# Side-chain changes in a nanobody against a RelE/ParE family toxin

The target is a type II toxin-antitoxin system RelE/ParE family toxin from a Deltaproteobacteria bacterium.

Target sequence: MKITLTEAFQRDAKTLAAPEQAALLEVLLKIPASLKDLHRHQGLGLRKIHASGVFEARVGLGLRIVFGYRENEIFLHRVGTHEDVRRYLKSL

Starting nanobody, numbered sequentially along the chain: QVQLQESGGGLVQPGGSLRLSCAASGFTSNLQIMRWYRQAPGEEREFVAFIIELLDIANYADSVKGRFTISRDNGKNTLYLQMNSLKPEDTAVYFCVALQPLQPASWGQGTQVTVSS

Folding the sequences together gives this model.
């Protein structure tokens, strides 16, 4: 499974505090398995949030990750607060 | 099935430096996460540092921040841990660990670091 990211995602990830970056790492490792078996979310709260194939998952206690998934590829879009994610979705 | 081989451990005096190496092969994903853990006698394994090259992120335990630097040689699949200003409490077996999606963690066999007068 190939993983692609944007400069926006990279900037988001780099601005996180160290514990949040560790939480992001754990989520990134779990997403591919969770996409193959949606009944095994492993506490991620993984859900599809847009018909175009956009998903979100929980990162730690207060963050969300937004990504696309199609044709066995993952496209990392944003990681941030619930409000950051809502703002991103409005810009679609 | 990532294969890992650590090297570079040894005996050093307090304040000294060592550079650990971990040769890695067999990654099947472009999301490649490399970690260093350590384990002192009678203690549980302790996180030391990780690197996610795809994201340009390196992260450290508070106890080693400012003294240790994790890095990776892009062309050689080699992970490094530069350890400066070593203290007796850094004495441990150091393990290289590789993580990637859909695979169990791969652990090296460890290399001993001893910091003693």
């Amino acid at each position: 499974m190939k993983i692609t990211l944007t400069e926006a995602f990279q900037r988001d990830a780099k601005t996180l505090a160290a514990p949040e970056q560790a939480a992001l790492l754990e989520v990134l490792l779990k997403i591919p398995a969770s996409l193959k078996d949606l009944h095994r979310h492993q506490g991620l709260g993984l859900r599809k949030i847009h018909a175009s194939g956009v998903f979100e998952a929980r990162v730690g206690l207060g963050l969300r990750i937004v990504f696309g998934y199609r044709e066995n590829e993952i496209f990392l879009h944003r990681v941030g607060t619930h409000e950051d994610v809502r703002r991103y979705l409005k810009s679609l | 099935q990532v294969q890992l081989q650590e090297s570079g451990g040894g005996l050093v005096q307090p304040g000294g430096s060592l550079r650990l190496s971990c040769a890695a092969s067999g990654f099947t994903s472009n999301l490649q996460i490399m970690r260093w853990y350590r384990q002192a006698p009678g203690e549980e394994r302790e996180f030391v540092a990780f690197i996610i090259e795809l994201l340009d992120i390196a992260n450290y335990a508070d106890s080693v921040k400012g003294r240790f630097t994790i890095s990776r040689d892009n062309g050689k699949n080699t992970l490094y841990l530069q350890m400066n200003s070593l203290k007796p409490e850094d004495t441990a077996v150091y393990f290289c660990v590789a993580l990637q999606p859909l695979q169990p963690a791969s652990w090296g066999q460890g290399t001993q670091v001893t910091v003693s007068s």

All structures are predictions, and all shifts in binding are computed from them rather than measured.

## 1. Leu99Gln

The starting nanobody serves as the first template. Its Leu99, in CDR3, rests against target Leu29 and is changed to glutamine. Computed binding stays about level, and the template is kept. Gln99 still meets Leu29, probably through its methylene groups, although binder Pro101 loses contact with that residue.

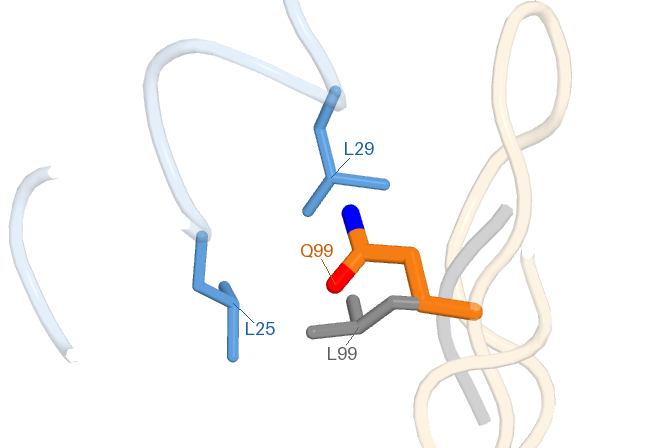
Leu99Gln beside target Leu25 and Leu29, with the old side chain gray, the new one orange and the target residues blue. Dashes in these pictures mark polar contacts in a single prediction; the discussion ignores those that don't recur across predictions.

## 2. Phe50Asp, Leu54Ile and Leu102Gly

In CDR2, Phe50 covers target Ala22 and Leu25, and Leu54 meets target Ile3 and Leu5. In CDR3, Leu102 lies against target Pro32, Ala33 and Lys36. With all three changed, the modelled interaction gets weaker. Asp50 and Gly102 only graze the target, and Ile54 shifts to target Gln10. Lost hydrophobic coverage is a likely cause, but no single change can be blamed.

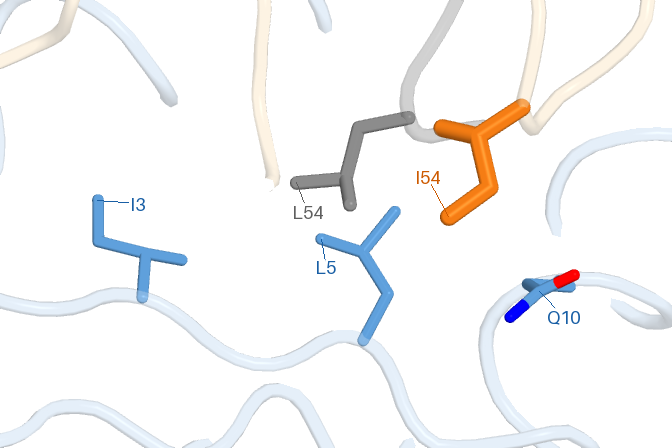
Leu54Ile with target Ile3, Leu5 and Gln10.

## 3. Ile57Leu and Asn59Leu

Binder Ile57 contacts target Ala13 and Gln21, while its CDR2 neighbor Asn59 hydrogen-bonds to Gln21 and the backbone of target Ala18. Placing leucine at both positions is inferior by the score. Leu57 keeps only Gln21, and Leu59 touches Ala18 and Gln21 without hydrogen bonds. Either the reduced packing or the missing polar contacts could be responsible.

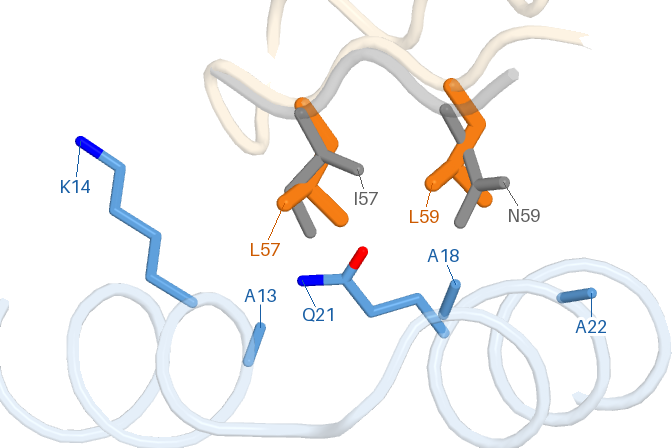
Ile57Leu and Asn59Leu near target Ala13, Ala18 and Gln21.

## 4. Asn30Ser, Asp56Gly and Leu102Ser

Asn30 in CDR1 hydrogen-bonds to the backbone of target Ile3, Asp56 in CDR2 forms a salt bridge with target Lys14, and Leu102 covers target Pro32, Ala33 and Lys36. Computed binding goes down when all three shrink. Ser30 preserves the hydrogen bond, Gly56 scarcely reaches Lys14, and Ser102 trades packing for hydrogen bonds to the backbone of target Leu29 and Ala33. These new bonds apparently do not offset the losses.

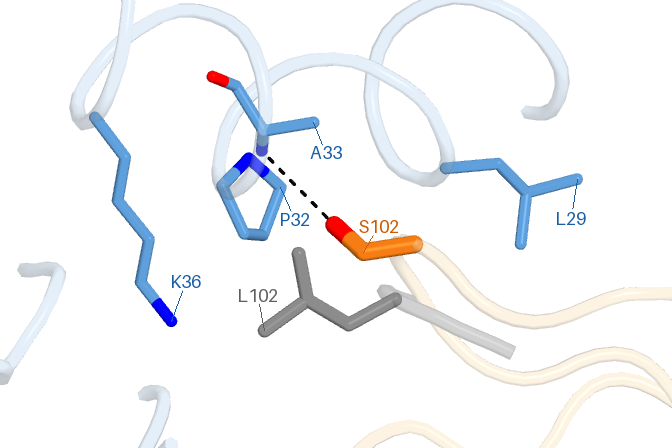
Leu102Ser with target Leu29, Pro32, Ala33 and Lys36.

## 5. Phe50Trp

Binder Phe50, which sits on target Ala22 and Leu25, becomes tryptophan. The modelled interaction gets stronger, and this variant becomes the template. Trp50 contacts target Gln21 and Leu25, and binder Ile57 gains target Lys14. The larger ring probably covers this helical surface better, outweighing the loss of the hydrogen bond from binder Asn59 to target Ala18.

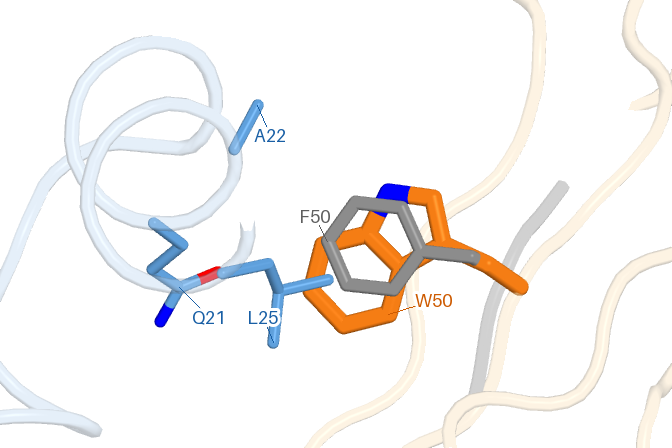
Phe50Trp against target Gln21, Ala22 and Leu25.

## 6. Glu53Val

Valine replaces Glu53, a CDR2 residue with no persistent target contact. The score is essentially unchanged, so the template stands. Val53 also stays clear of the target. Elsewhere, binder Trp50 gains target Ala22 and binder Asp56 loses its salt bridge to target Lys14, shifts that may be minor or may cancel.

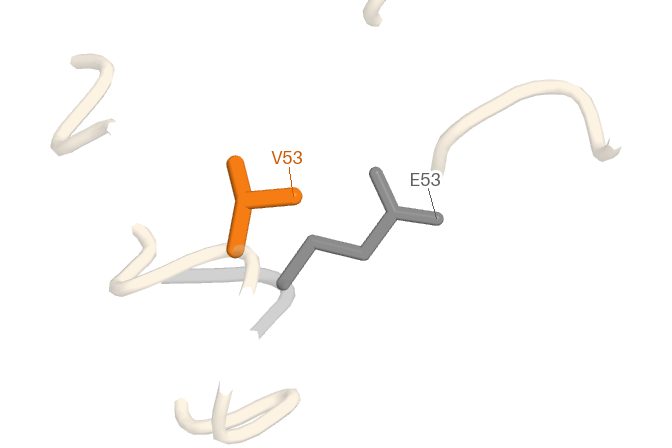
Glu53Val, with no target residue near enough to be drawn.

## 7. Asn30Val, Leu99Gln and Leu102Met

In the template, Asn30 touches target Ile3 and bonds to its backbone, Leu99 meets target Leu29, and Leu102 spans target Pro32, Ala33 and Lys36. The combined change is computed to be strongly unfavorable. Val30 loses the hydrogen bond, Gln99 retains Leu29, and Met102 misses Ala33. Binder Leu54 also leaves Ile3, and a backbone hydrogen bond between binder Leu55 and target Gln10 disappears. Loosening around Ile3 may contribute, though this variant cannot separate the changes.

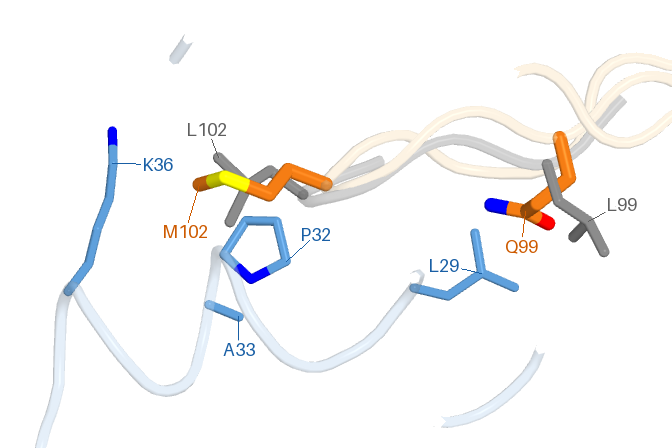
Leu99Gln and Leu102Met with target Leu29, Pro32, Ala33 and Lys36.

## 8. Ile33Phe, Asp56Asn and Leu99Phe

Ile33 in CDR1 lies on target Leu25 and Leu29, Leu99 shares Leu29, and Asp56 pairs with target Lys14. After these three changes, computed binding drops steeply. The variant cannot be placed reliably on the target, so its contacts are unknown. One possibility is that two added rings crowd the space around Leu29.

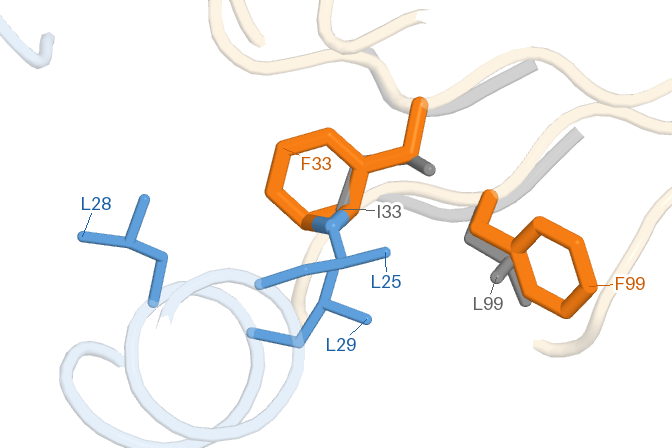
Ile33Phe and Leu99Phe near target Leu25, Leu28 and Leu29.

## 9. Leu54Ile

Binder Leu54, which bridges the target strand residues Ile3 and Leu5, is exchanged for its isomer. The variant is inferior by the score. Ile54 holds Leu5 but not Ile3, suggesting that branching closer to the backbone costs useful reach in this template.

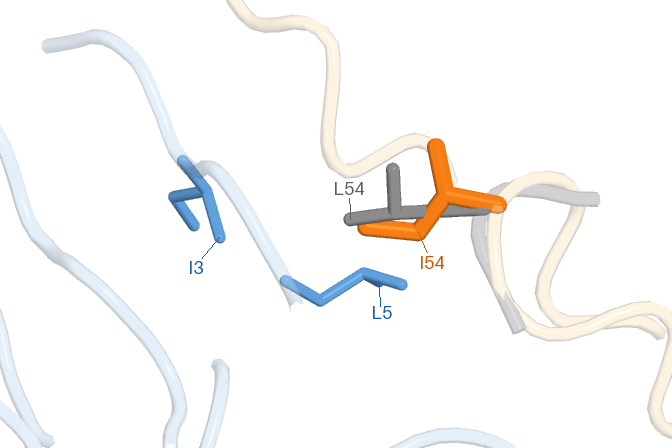
Leu54Ile beside target Ile3 and Leu5.

## 10. Leu54Ile and Leu102Met

This variant changes both Leu54, on target Ile3 and Leu5, and Leu102, on target Pro32, Ala33 and Lys36. The modelled interaction weakens. Met102 preserves the leucine's contacts, whereas Ile54 again lacks Ile3. The resemblance to variant 9 suggests that methionine makes little difference here.

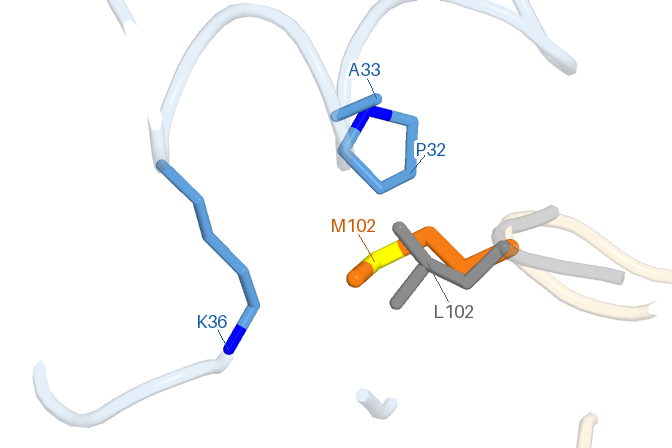
Leu102Met against target Pro32, Ala33 and Lys36.

## 11. Asn30Val

The only change is at binder Asn30, which touches target Ile3 and hydrogen-bonds to its backbone. Computed binding goes down sharply. Val30 still touches Ile3, but its side chain cannot form the bond, and binder Leu54 loses Ile3. In this template, the asparagine seems to help hold the binder against the target strand.

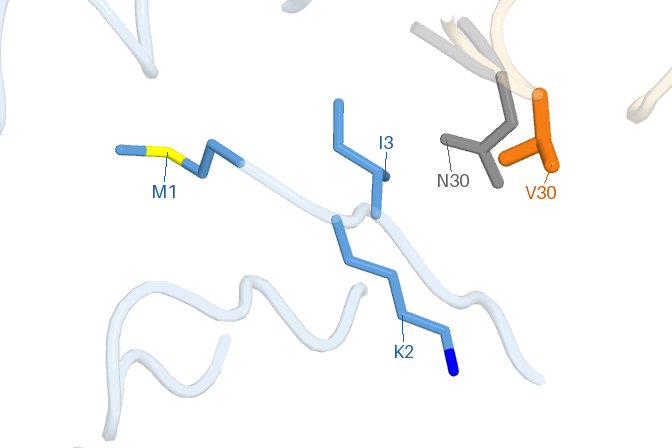
Asn30Val with target Met1, Lys2 and Ile3.

## 12. Asn30Val and Leu102Met

Asn30, the hydrogen-bond partner of target Ile3, is changed together with Leu102, which covers target Pro32, Ala33 and Lys36. By the score, the pair is far inferior to the template. Met102 keeps that patch covered, but the losses of variant 11 recur, and the backbone bond between binder Leu55 and target Gln10 breaks. Asn30Val probably accounts for most of the decline.

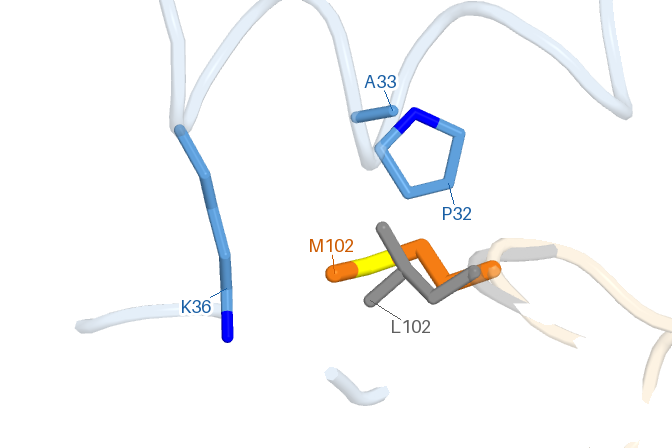
Leu102Met beside target Pro32, Ala33 and Lys36.

## 13. Glu53Val, Leu99Gln and Leu102Met

Binder Glu53 has no lasting target partner, Leu99 touches target Leu29, and Leu102 lies on target Pro32, Ala33 and Lys36. Changing them together is computed to be favorable, and all three changes join Trp50 in the template. Val53 remains off the target, while Gln99 and Met102 keep their predecessors' partners. As in variant 6, Trp50 gains target Ala22 and the salt bridge of binder Asp56 is lost. The contacts do not explain the gain: Glu53Val and Leu99Gln are each neutral alone, and Leu102Met is untested by itself.

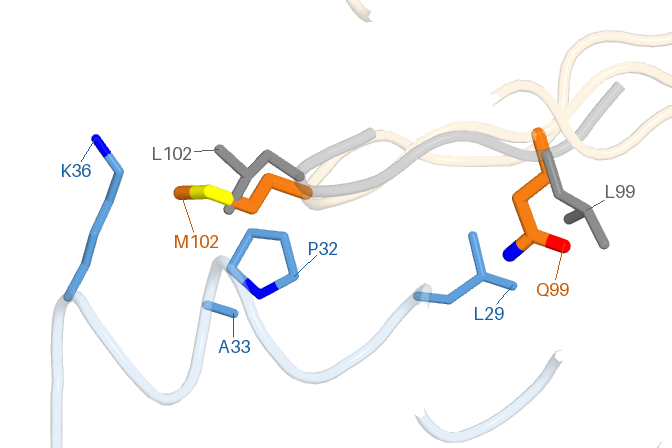
Leu99Gln and Leu102Met near target Leu29, Pro32, Ala33 and Lys36.

## 14. Asn30Val and Leu54Ile

In the updated template, Asn30 still bonds to the backbone of target Ile3, and Leu54 still bridges target Ile3 and Leu5. With both changed, computed binding goes up, and the variant becomes the template. Val30 only brushes Ile3 and Leu5, Ile54 rests on Leu5, and binder Leu55 exchanges its backbone bond to target Gln10 for packing against it.

Each change alone is unfavorable in the previous template, and the contacts offer no clear reason for the reversal. The two may accommodate each other, or may depend on the changes from variant 13.

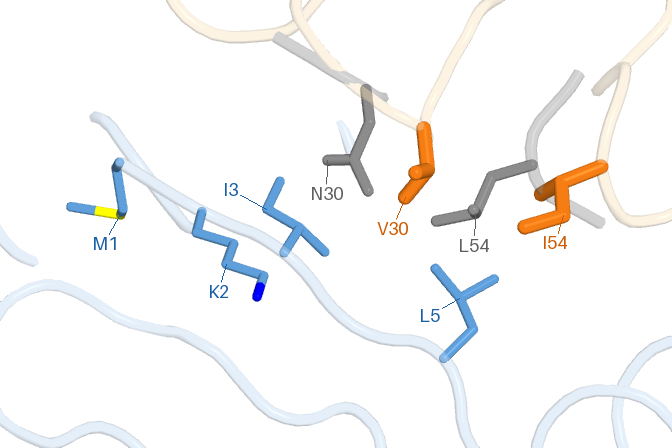
Asn30Val and Leu54Ile with target Met1, Lys2, Ile3 and Leu5.

## 15. Asp56Gly and Gln103Glu

Neither Asp56 nor the CDR3 residue Gln103 consistently touches the target in this template. Replacing both leaves the modelled interaction about as strong, and the changes are not adopted. Gly56 and Glu103 likewise make no stable contact, which probably explains their tolerance.

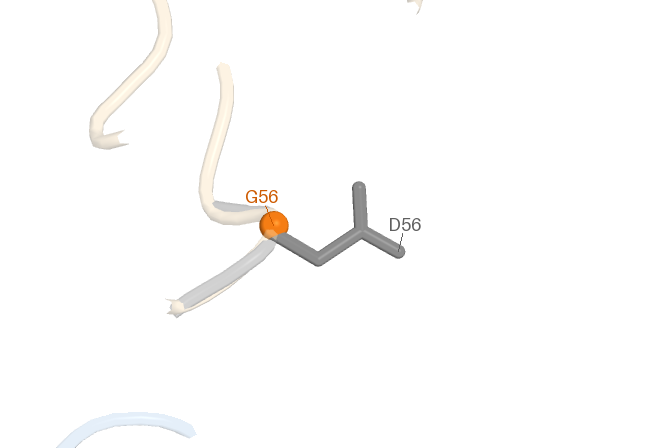
Asp56Gly, with no target residue within drawing distance.

## 16. Met102Phe

Phenylalanine replaces binder Met102, which lies across target Pro32, Ala33 and Lys36. The change is computed to be unfavorable. Phe102 keeps those partners and adds target Met1, but binder Pro101 loses target Leu29. The rigid ring may displace the loop where a flexible chain fits.

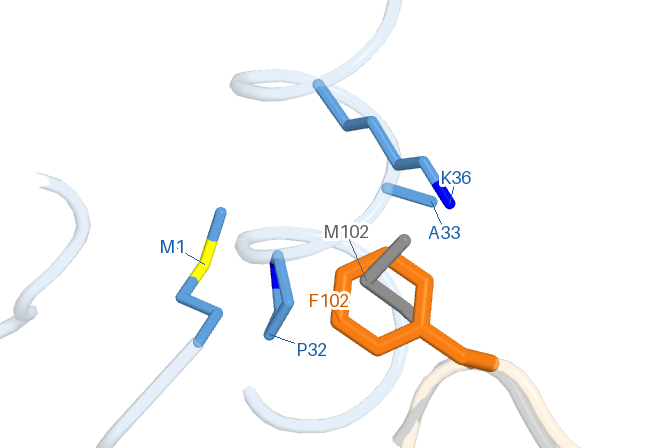
Met102Phe with target Met1, Pro32, Ala33 and Lys36.

## 17. Gln103Glu

Binder Gln103, which lacks a regular target partner, becomes glutamate. Computed binding holds steady, and the template is retained. Glu103 does not engage the target either, so the added charge appears to matter little.

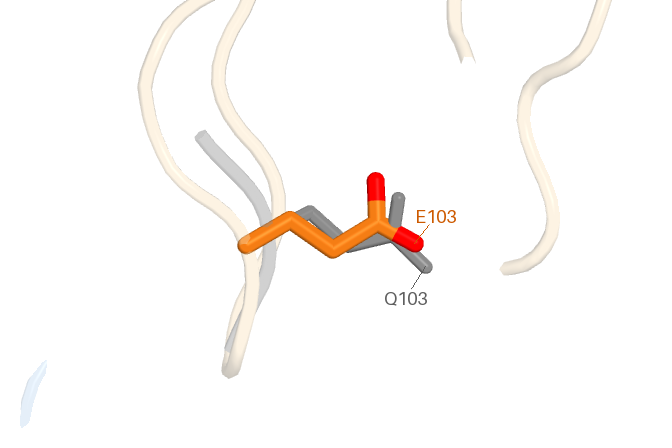
Gln103Glu, with no target residue close enough to show.

## 18. Leu55Tyr, Gln100Met and Met102Gly

Binder Leu55 nestles among target Leu5, Phe9, Gln10 and Ala13, Gln100 skims target Leu29, and Met102 covers target Pro32, Ala33 and Lys36. With all three replaced, the modelled interaction gets much weaker. No dependable binding geometry emerges. Tyrosine may be too large for its site, and glycine removes a packing side chain, but the effects cannot be separated.

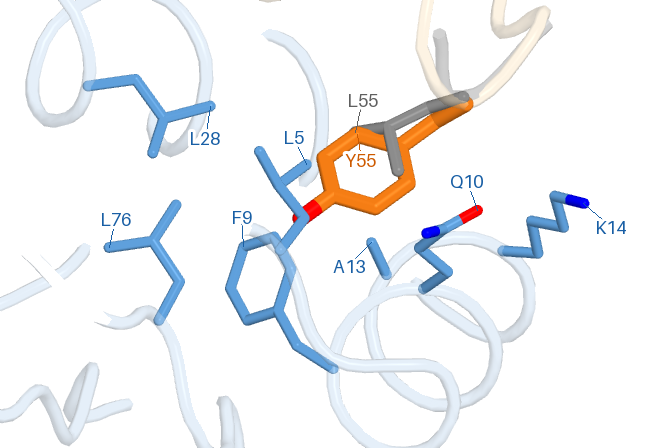
Leu55Tyr, with the variant laid onto the template's pose, near target Leu5, Phe9, Gln10 and Ala13.

## The resulting design and what the predictions favor

Variant 14 is the best design overall, with computed binding far stronger than at the start. It carries Asn30Val, Phe50Trp, Glu53Val, Leu54Ile, Leu99Gln and Leu102Met, and its interface is predicted with confidence.

Final sequence: QVQLQESGGGLVQPGGSLRLSCAASGFTSVLQIMRWYRQAPGEEREFVAWIIVILDIANYADSVKGRFTISRDNGKNTLYLQMNSLKPEDTAVYFCVAQQPMQPASWGQGTQVTVSS

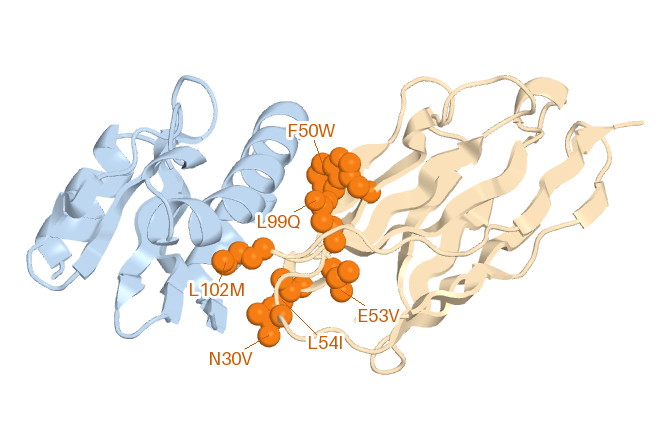
The whole final complex, with the target pale blue, the binder pale orange and the side chains that differ from the start as orange spheres.

The predictions favor a mostly hydrophobic binder surface spread over the target's helices and adjoining strand. Binder Leu31, Ile33 and Ile52 together cover target Ile3, Leu25, Leu28 and Leu29. Beside them, position 50 favors a large aromatic, and tryptophan there gives the only gain traced to a single change. The aliphatic residues Ile54, Leu55 and Ile57 extend the interface over target Leu5, Phe9, Ala13 and Gln21. In CDR3, position 99 accepts leucine or glutamine against target Leu29, Pro101 packs alongside it, and position 102 suits leucine or methionine over target Pro32, Ala33 and Lys36. Binder positions 53 and 103 tolerate the changes tried, as does 56 in the final template.

The predictions disfavor phenylalanine at binder position 102. On the less direct evidence of combined changes, they also disfavor very small residues there, aspartate at 50, aromatics at 33, 55 and 99, and paired leucines at 57 and 59. Positions 30 and 54 depend on context: valine and isoleucine each lower computed binding in an earlier template but raise it together in a later one, so they are best evaluated jointly in the design that will carry them.